# Substitutions in a minibinder directed at the protease Prp

The target was the ribosomal processing cysteine protease Prp from Mycoplasmatota.

Target sequence: MTKATFDYQIPESIRFEIVGHAHFAKKGQDIVCSAISTAVFTTLNLLDNILEKEQYQLNSDEQKGIIQYAIKEPHEIVIKIVDNLYRILAMIAEDYPNNLKLTKKIAQN

Starting binder sequence: PIIEYLIEALKNLIVLQLEIEGGKKAKEAVGRILDVLEKEFRENFPDPEEIAKIIDELVEEILKEQ

Predicted structure:
């Protein structure tokens, strides 16, 4: 099972984390694993192309299957890119709840 | 329906890239997307070449709107 968390609680920043990706990819020569991986990595590739190094932090551990991404002061287009990733993962989680659990954290108040 | 979800998400990424830097950079971004698709679907997806064709056609259509 892959767990994805999108965290908007901190003002003027976005954080997201994908856990279990490598484990799922290794066991899943299946289409759900491939779709999740493709969506995540294509999004990271686009973000890497448009964000300056001081705007974000990426932590990854292939052995533990962890990707952690944090963006400070994201421009509107960056917000749309992250929302696009959230939306595809939400559709996958709805149809494949045993493969992906998705959480969105937003500030209360 | 998961492939359809993914294609829609990838199409949206291409549109967003076009909004940022225009057609030349969008074409490079599509090339990178196709590379990821080939790696992730090569043995798991029945016809990754068909998906690549769909994405390639979307890129051409987007570039024509330039």
């Amino acid at each position: 099972m892959t767990k994805a968390t999108f965290d908007y609680q901190i003002p003027e920043s976005i954080r997201f984390e994908i856990v279990g990706h490598a484990h799922f990819a290794k066991k899943g020569q299946d289409i759900v694993c491939s779709a999740i991986s493709t969506a995540v990595f294509t999004t990271l590739n686009l973000l890497d192309n448009i964000l300056e190094k001081e705007q974000y932090q990426l932590n990854s551990d292939e052995q533990k299957g962890i990707i952690q991404y944090a963006i400070k002061e994201p421009h509107e287009i960056v917000i749309k890119i992250v929302d696009n990733l959230y939306r595809i993962l939400a559709m996958i989680a709805e149809d494949y709840p045993n493969n992906l659990k998705l959480t969105k954290k937003i500030a209360q108040n | 329906p998961i492939i359809e979800y993914l294609i829609e998400a990838l199409k949206n990424l291409i549109v967003l890239q076009l909004e940022i830097e225009g057609g030349k950079k969008a074409k490079e971004a599509v090339g990178r997307i196709l590379d990821v698709l080939e790696k992730e679907f090569r043995e798991n997806f029945p016809d990754p070449e068909e998906i690549a064709k769909i994405i390639d056609e979307l890129v051409e259509e987007i570039l024509k709107e330039q």

All structures and binding outcomes described here are computational predictions, and none has been measured.

1. The first variant combined p.Ala9Phe and p.Phe41Leu, and predicted affinity increased. In the binder's first helix, Phe9 kept alanine's contact with target Ile88 and its backbone hydrogen bond to Asn84, while also reaching Ala39. In the second helix, Leu41 gave up the old ring's contacts with target Ile31, Ser34 and Ala35. Fuller nonpolar packing at position 9 may have outweighed that loss, although neither substitution was tested alone. This variant became the incumbent, the best design so far.

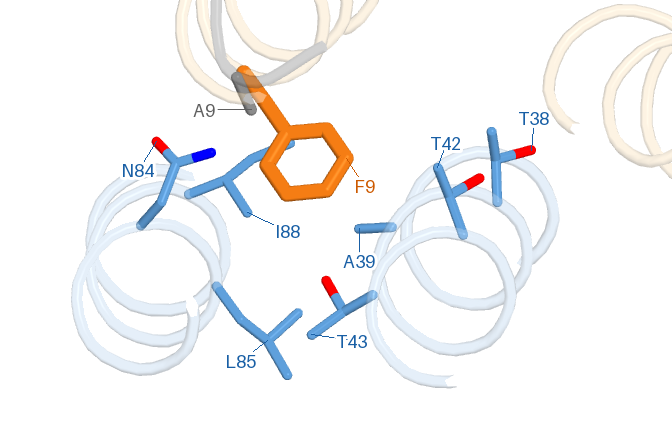
Close-up of p.Ala9Phe near target Ala39, Asn84 and Ile88, with the old side chain gray, the new one orange and target residues blue. Here and below, any dashes link polar atoms that lie close in one sampled model; a bond that most other predictions lack is treated as absent in the text.

2. Together, p.Ile20Ala and p.Asn44Asp were predicted to be neutral. Ala20, late in the first helix, still met target Ile50 and Ile77, suggesting that isoleucine's bulk was dispensable. Asp44, in the second helix, remained hydrogen bonded to target Ser34 and exchanged contact with Ser37 for Asp30. The incumbent stayed.

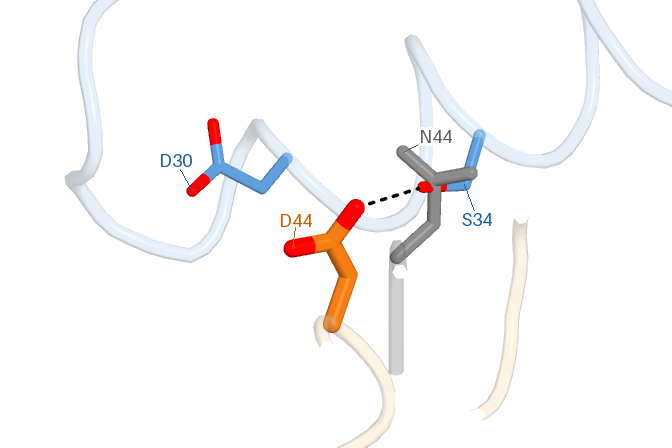
The p.Asn44Asp site beside target Asp30 and Ser34, with the old binder overlaid on the new pose.

3. With p.Phe9Asp, predicted affinity decreased. Aspartate hydrogen bonded to target Asn84 and touched Ile88 but no longer reached Ala39. A short, charged side chain probably filled this largely nonpolar site poorly and was costly to strip of water. Phe9 was retained.

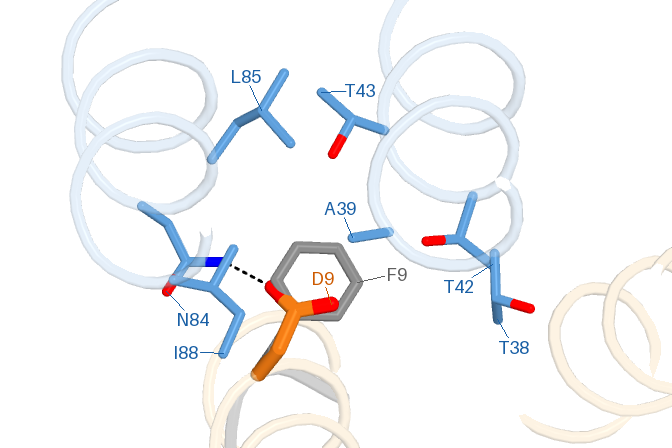
Position 9 in p.Phe9Asp, among target Ala39, Thr42, Asn84 and Ile88.

4. Pairing p.Phe9His with p.Leu16Phe left predicted affinity about the same. His9 preserved contact with target Ala39 and Ile88, and hydrogen bonded to Thr42, Asn84 and the Ala39 backbone. Further along the helix, Phe16 added target Asn84 to leucine's partners, Ile77, Lys80 and Ile81. A polar ring thus seemed acceptable at position 9, though the two effects could have offset each other. Neither was kept.

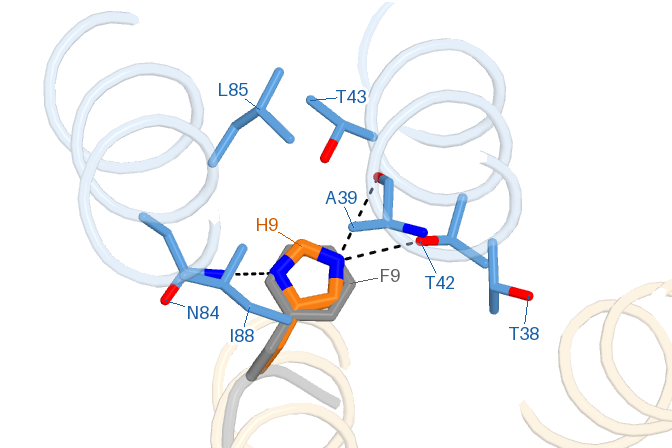
Position 9 in p.Phe9His, with target Ala39, Thr42, Asn84 and Ile88.

5. The substitution p.Arg42Ser was predicted to be neutral. Arg42, in the second helix, had only grazed target Lys27, and serine made no lasting contact, so little was apparently at stake. The incumbent was unchanged.

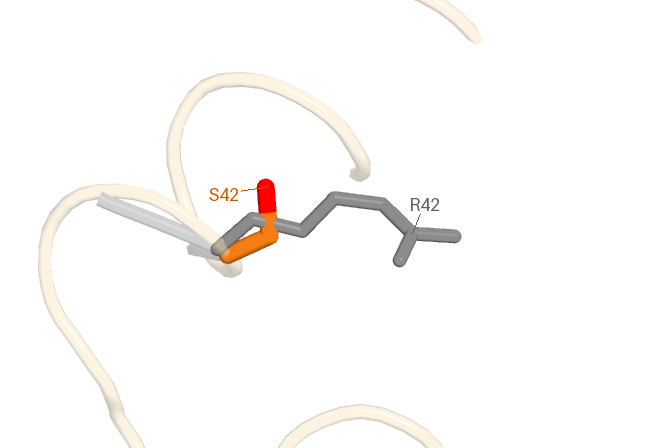
The p.Arg42Ser site, with no target residue near enough to draw.

6. Introducing p.Asp47Pro was expected to help. Neither residue at this loop position steadily contacted the target, but neighboring Pro48 gained contact with target Ser37, and binder Leu6 with Ala35 and Ile88, while a few contacts from the second helix lapsed. Proline restricts the backbone and may have steadied the turn into the third helix. The variant became the incumbent.

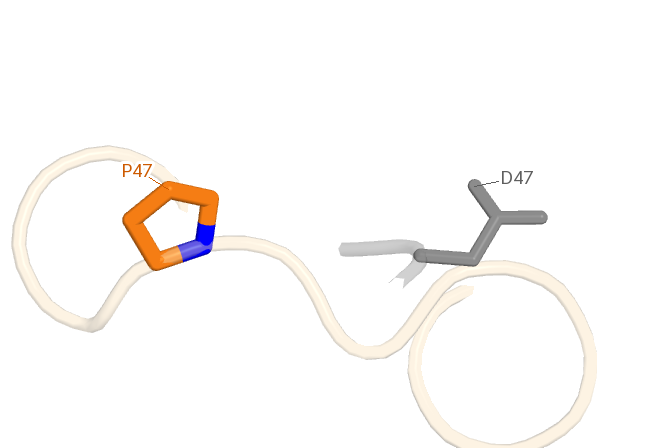
The p.Asp47Pro site, with the old binder overlaid on the new pose and no target residue within drawing range.

7. Combining p.Phe9Trp and p.Leu13Met was predicted to be strongly deleterious. No reliable bound arrangement emerged, so the new contacts could not be assessed. Phe9 had lain against target Ala39, Asn84 and Ile88, and Leu13 against Thr42 and Leu46. Tryptophan may have been too large, but methionine could also have contributed. Both were discarded.

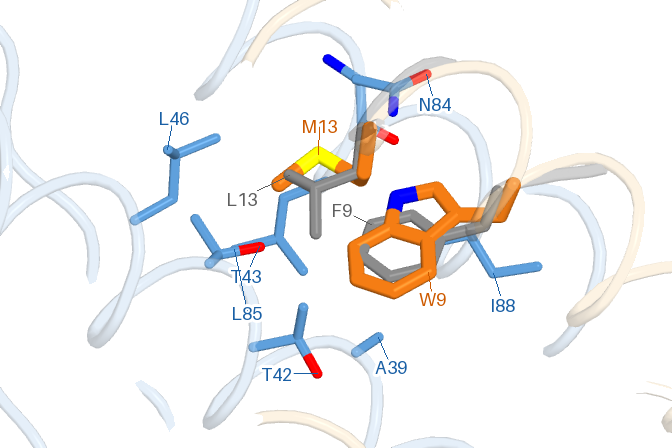
The p.Phe9Trp and p.Leu13Met sites, with target Ala39, Thr42, Leu46, Asn84 and Ile88.

8. Predicted affinity increased with p.Lys11Arg. Both side chains are positively charged, and neither engaged the target consistently from this position in the first helix. The contacts did not explain the gain, but Arg11 was carried forward.

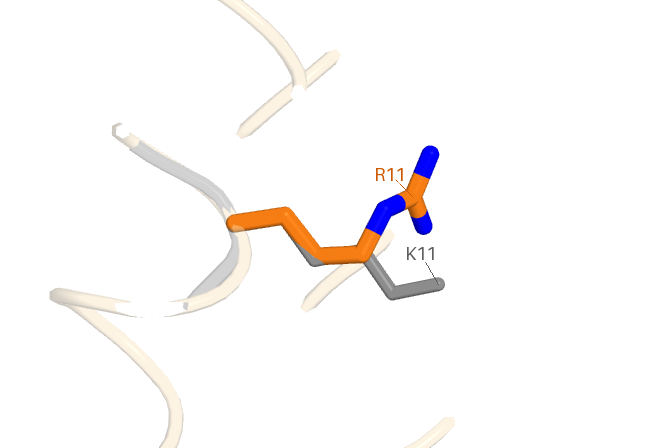
The p.Lys11Arg site, with no target residue close enough to show.

9. The substitution p.Gln17Ala was expected to hurt greatly. Like glutamine, Ala17 touched target Leu46, and the only contact lost was far along the same helix, between binder Ile2 and target Val32. The longer side chain may have covered Leu46 better, but the contacts hardly accounted for so large an effect. Gln17 stayed.

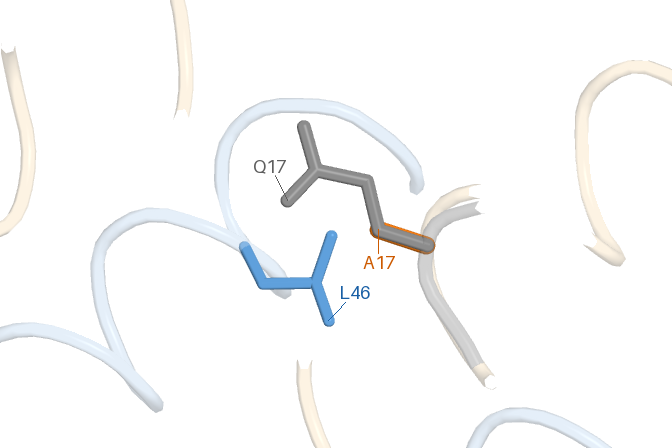
Position 17 in p.Gln17Ala, beside target Leu46.

10. With p.Asn12Leu, predicted affinity decreased sharply. Asn12, in the first helix, had hydrogen bonded to target Asn84, whereas leucine could only rest against it. The binder shifted, separating its Phe9 from target Leu85 and its Pro48 from Ser37 and Thr38. The hydrogen bond may have helped position the helix, although variant 2 had lost it without a net penalty while keeping asparagine. The incumbent stood.

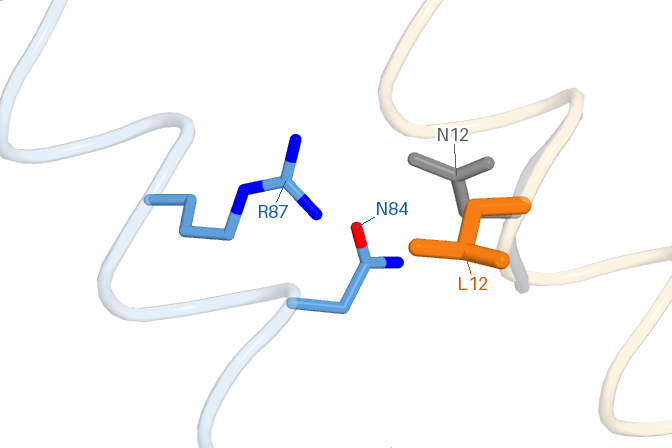
Position 12 in p.Asn12Leu, with target Asn84 and Arg87.

11. In the loop after the second helix, p.Phe45Leu was predicted to be deleterious. Phenylalanine had reached target Ile31 and Ser34, whereas leucine met only Ser34. The ring probably provided better cover for the nonpolar Ile31, and it was retained.

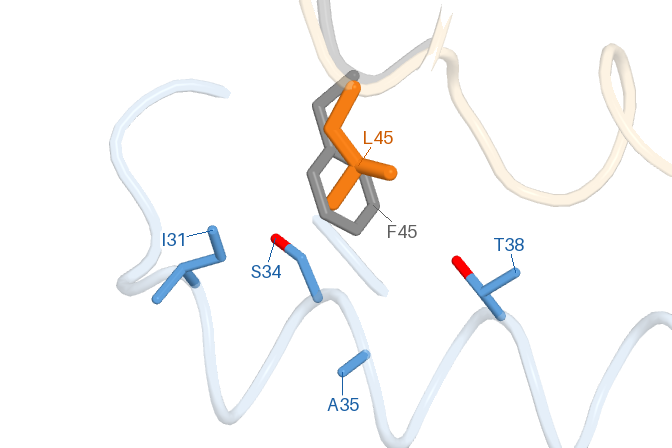
Position 45 in p.Phe45Leu, near target Ile31, Ser34, Ala35 and Thr38.

12. The pair p.Leu13Val and p.Asp56Asn decreased predicted affinity. The shorter Val13 only brushed target Thr42 and Leu46, against which leucine had packed. In the third helix, Asn56 lost aspartate's hydrogen bond to target Asn45, perhaps because an amide accepts such bonds less strongly than a carboxylate. Either loss could have mattered, and neither substitution was kept.

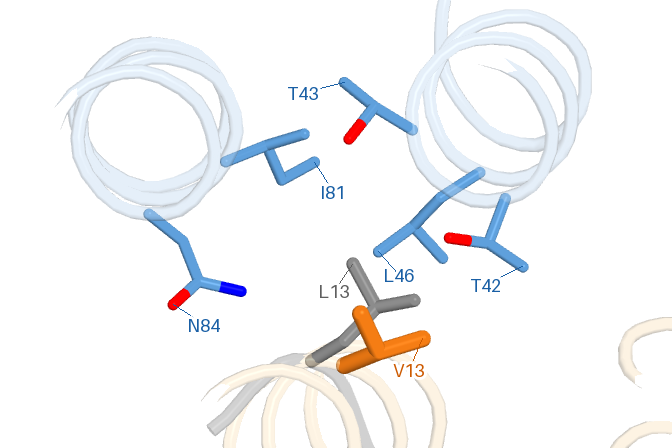
Position 13 in p.Leu13Val, among target Thr42, Thr43, Leu46, Ile81 and Asn84.

13. Together, p.Gln17Leu and p.Pro48Tyr were expected to hurt severely. Leu17 still met target Leu46, but Tyr48, at the start of the third helix, lost proline's contacts with target Ser37, Thr38 and Phe41. The pose shifted, and binder Glu49 and Ile51 also came away from the target. Compact proline plausibly fitted where tyrosine could not, although the loss of Gln17 may have shared the blame. The variant was rejected.

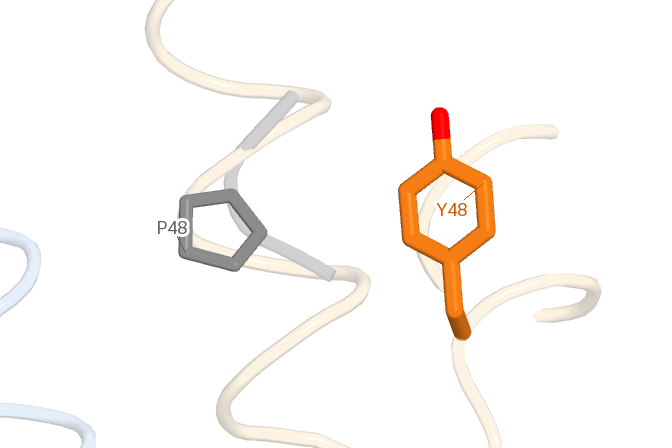
The p.Pro48Tyr site, with the old binder overlaid on the new pose and no target residue near enough to draw.

14. The combination of p.Ile20Ala and p.Glu61Lys was predicted to be beneficial. Ala20 kept contact with target Ile50 but not Ile77, and position 61, in the third helix, remained clear of the target. Binder Glu19 gained a salt bridge to target Lys80, and binder Asp56 a hydrogen bond to Asn49. The smaller residue may have let the helices settle differently, but p.Ile20Ala had also appeared in the neutral variant 2, so credit could not be assigned. Both substitutions entered the incumbent.

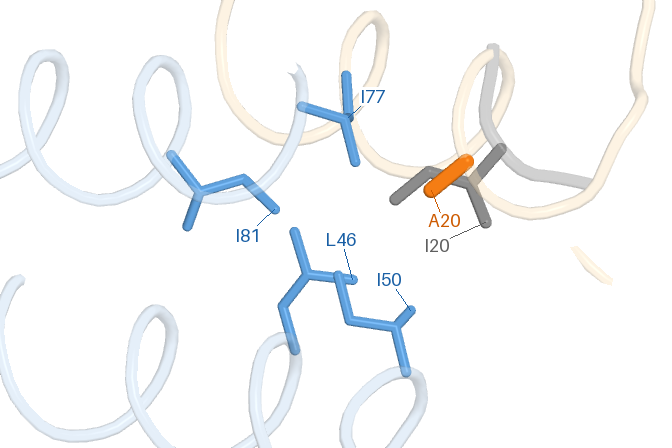
Position 20 in p.Ile20Ala, with target Leu46, Ile50, Ile77 and Ile81.

15. When p.Leu16Thr accompanied p.Ile51Thr, predicted affinity decreased steeply. Thr16 kept target Ile77 and Lys80 but lost Ile81, while Thr51, in the third helix, lost target Thr38. The binder moved, and its Leu13 and Gln17 parted from target Thr42 and Leu46, respectively. Smaller, more polar side chains probably weakened the packing at one or both sites. The incumbent was retained.

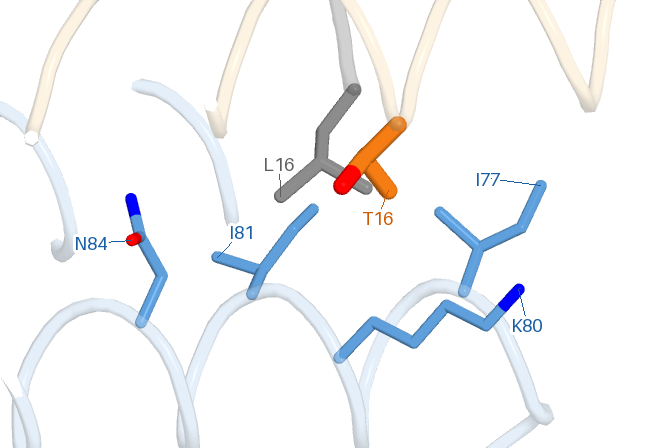
Position 16 in p.Leu16Thr, beside target Ile77, Lys80, Ile81 and Asn84.

16. Early in the first helix, p.Tyr5Lys was predicted to be neutral. Tyrosine had lain against target Ile88, Met91 and Asp95, hydrogen bonding to the last. Lysine kept Met91 and formed a salt bridge to Asp95, but both it and binder Leu6 lost Ile88. Charge pairing may have compensated for the reduced packing. Tyr5 stayed.

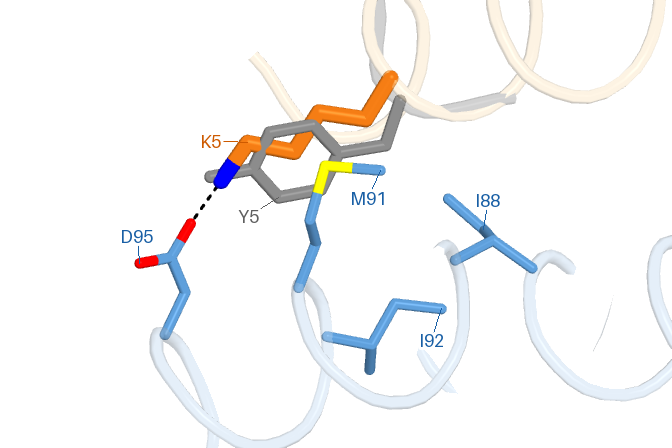
Position 5 in p.Tyr5Lys, with target Ile88, Met91, Ile92 and Asp95.

17. Combining p.Tyr5Lys with p.Ala29Pro made no appreciable difference to predicted affinity. Lys5 again traded contact with target Ile88 for a salt bridge to Asp95. Position 29, in the second helix, had no steady target partner before or after, and comparison with variant 16 suggested that proline there had little effect. Neither was adopted.

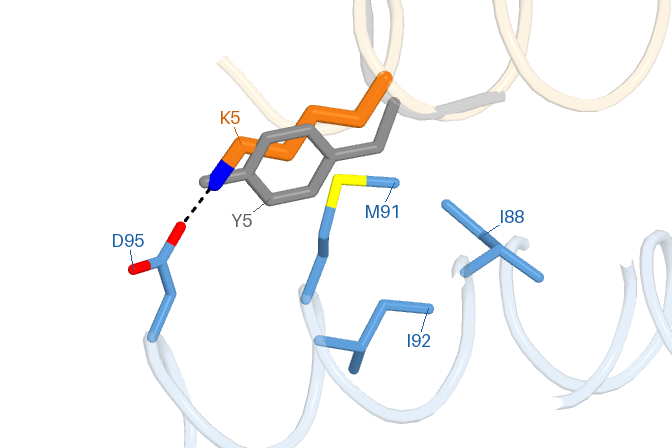
The p.Tyr5Lys site in this variant, near target Ile88, Met91, Ile92 and Asp95.

18. The pair p.Leu13Val and p.Leu41Ile was predicted to be neutral. Val13 again made only glancing contact with target Thr42 and Leu46, and Ile41, like leucine, stayed off the target. Valine's acceptability here pointed toward p.Asp56Asn as the liability in variant 12, although the backgrounds differed. The incumbent remained.

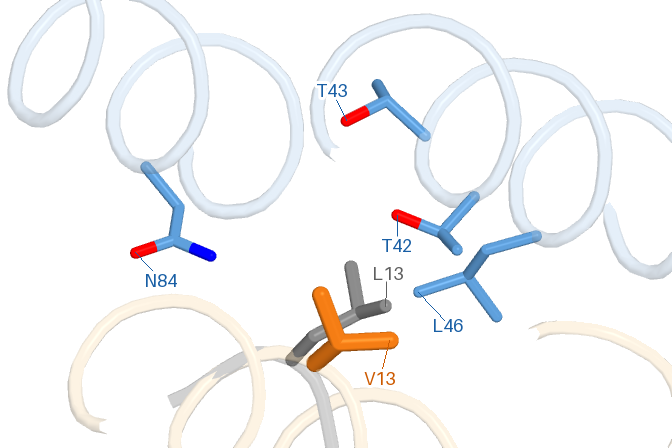
Position 13 in p.Leu13Val, beside target Thr42, Thr43, Leu46 and Asn84.

Variant 14 was the best design overall, carrying p.Ala9Phe, p.Lys11Arg, p.Ile20Ala, p.Phe41Leu, p.Asp47Pro and p.Glu61Lys. Its interface was modelled with confidence, and its predicted affinity was far greater than that of the starting binder.

Final binder sequence: PIIEYLIEFLRNLIVLQLEAEGGKKAKEAVGRILDVLEKELRENFPPPEEIAKIIDELVEKILKEQ

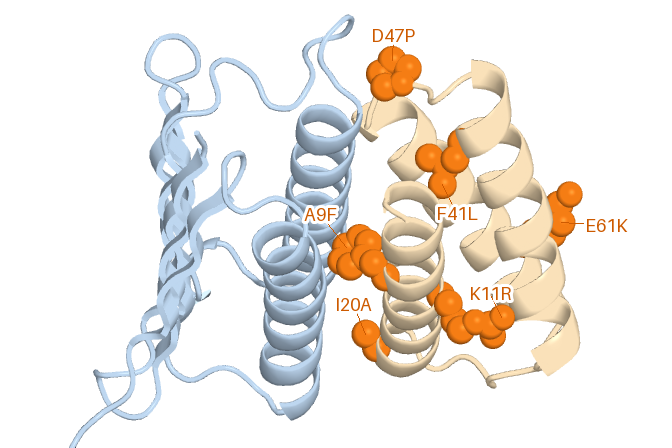
The final complex, with the target pale blue, the binder pale orange and side chains that differ from the start as orange spheres.

The predictions favored a first helix with a largely nonpolar face. Binder Ile2, Ile3 and Leu6, never varied, covered the region around target Ile31 and Ala35. Position 9 suited a medium-sized ring between target Ala39 and Ile88, position 13 an aliphatic residue near Thr42 and Leu46, and position 16 a sizeable hydrophobe against Ile77 and Ile81. Position 20 could be small. Among polar residues, the models favored Asn12 opposite target Asn84, Gln17 beside Leu46, and tyrosine or lysine at position 5 facing Asp95.

Beyond that helix, they favored Phe45 over target Ile31, prolines at positions 47 and 48, and, less certainly, Ile51 against target Thr38 and Asp56 opposite Asn45 and Asn49. Single substitutions to avoid, by these predictions, were aspartate at position 9, leucine at 12 or 45, and alanine at 17. Tryptophan at 9, tyrosine at 48 and threonine at 16 or 51 were also suspect, although each was tested only alongside another substitution.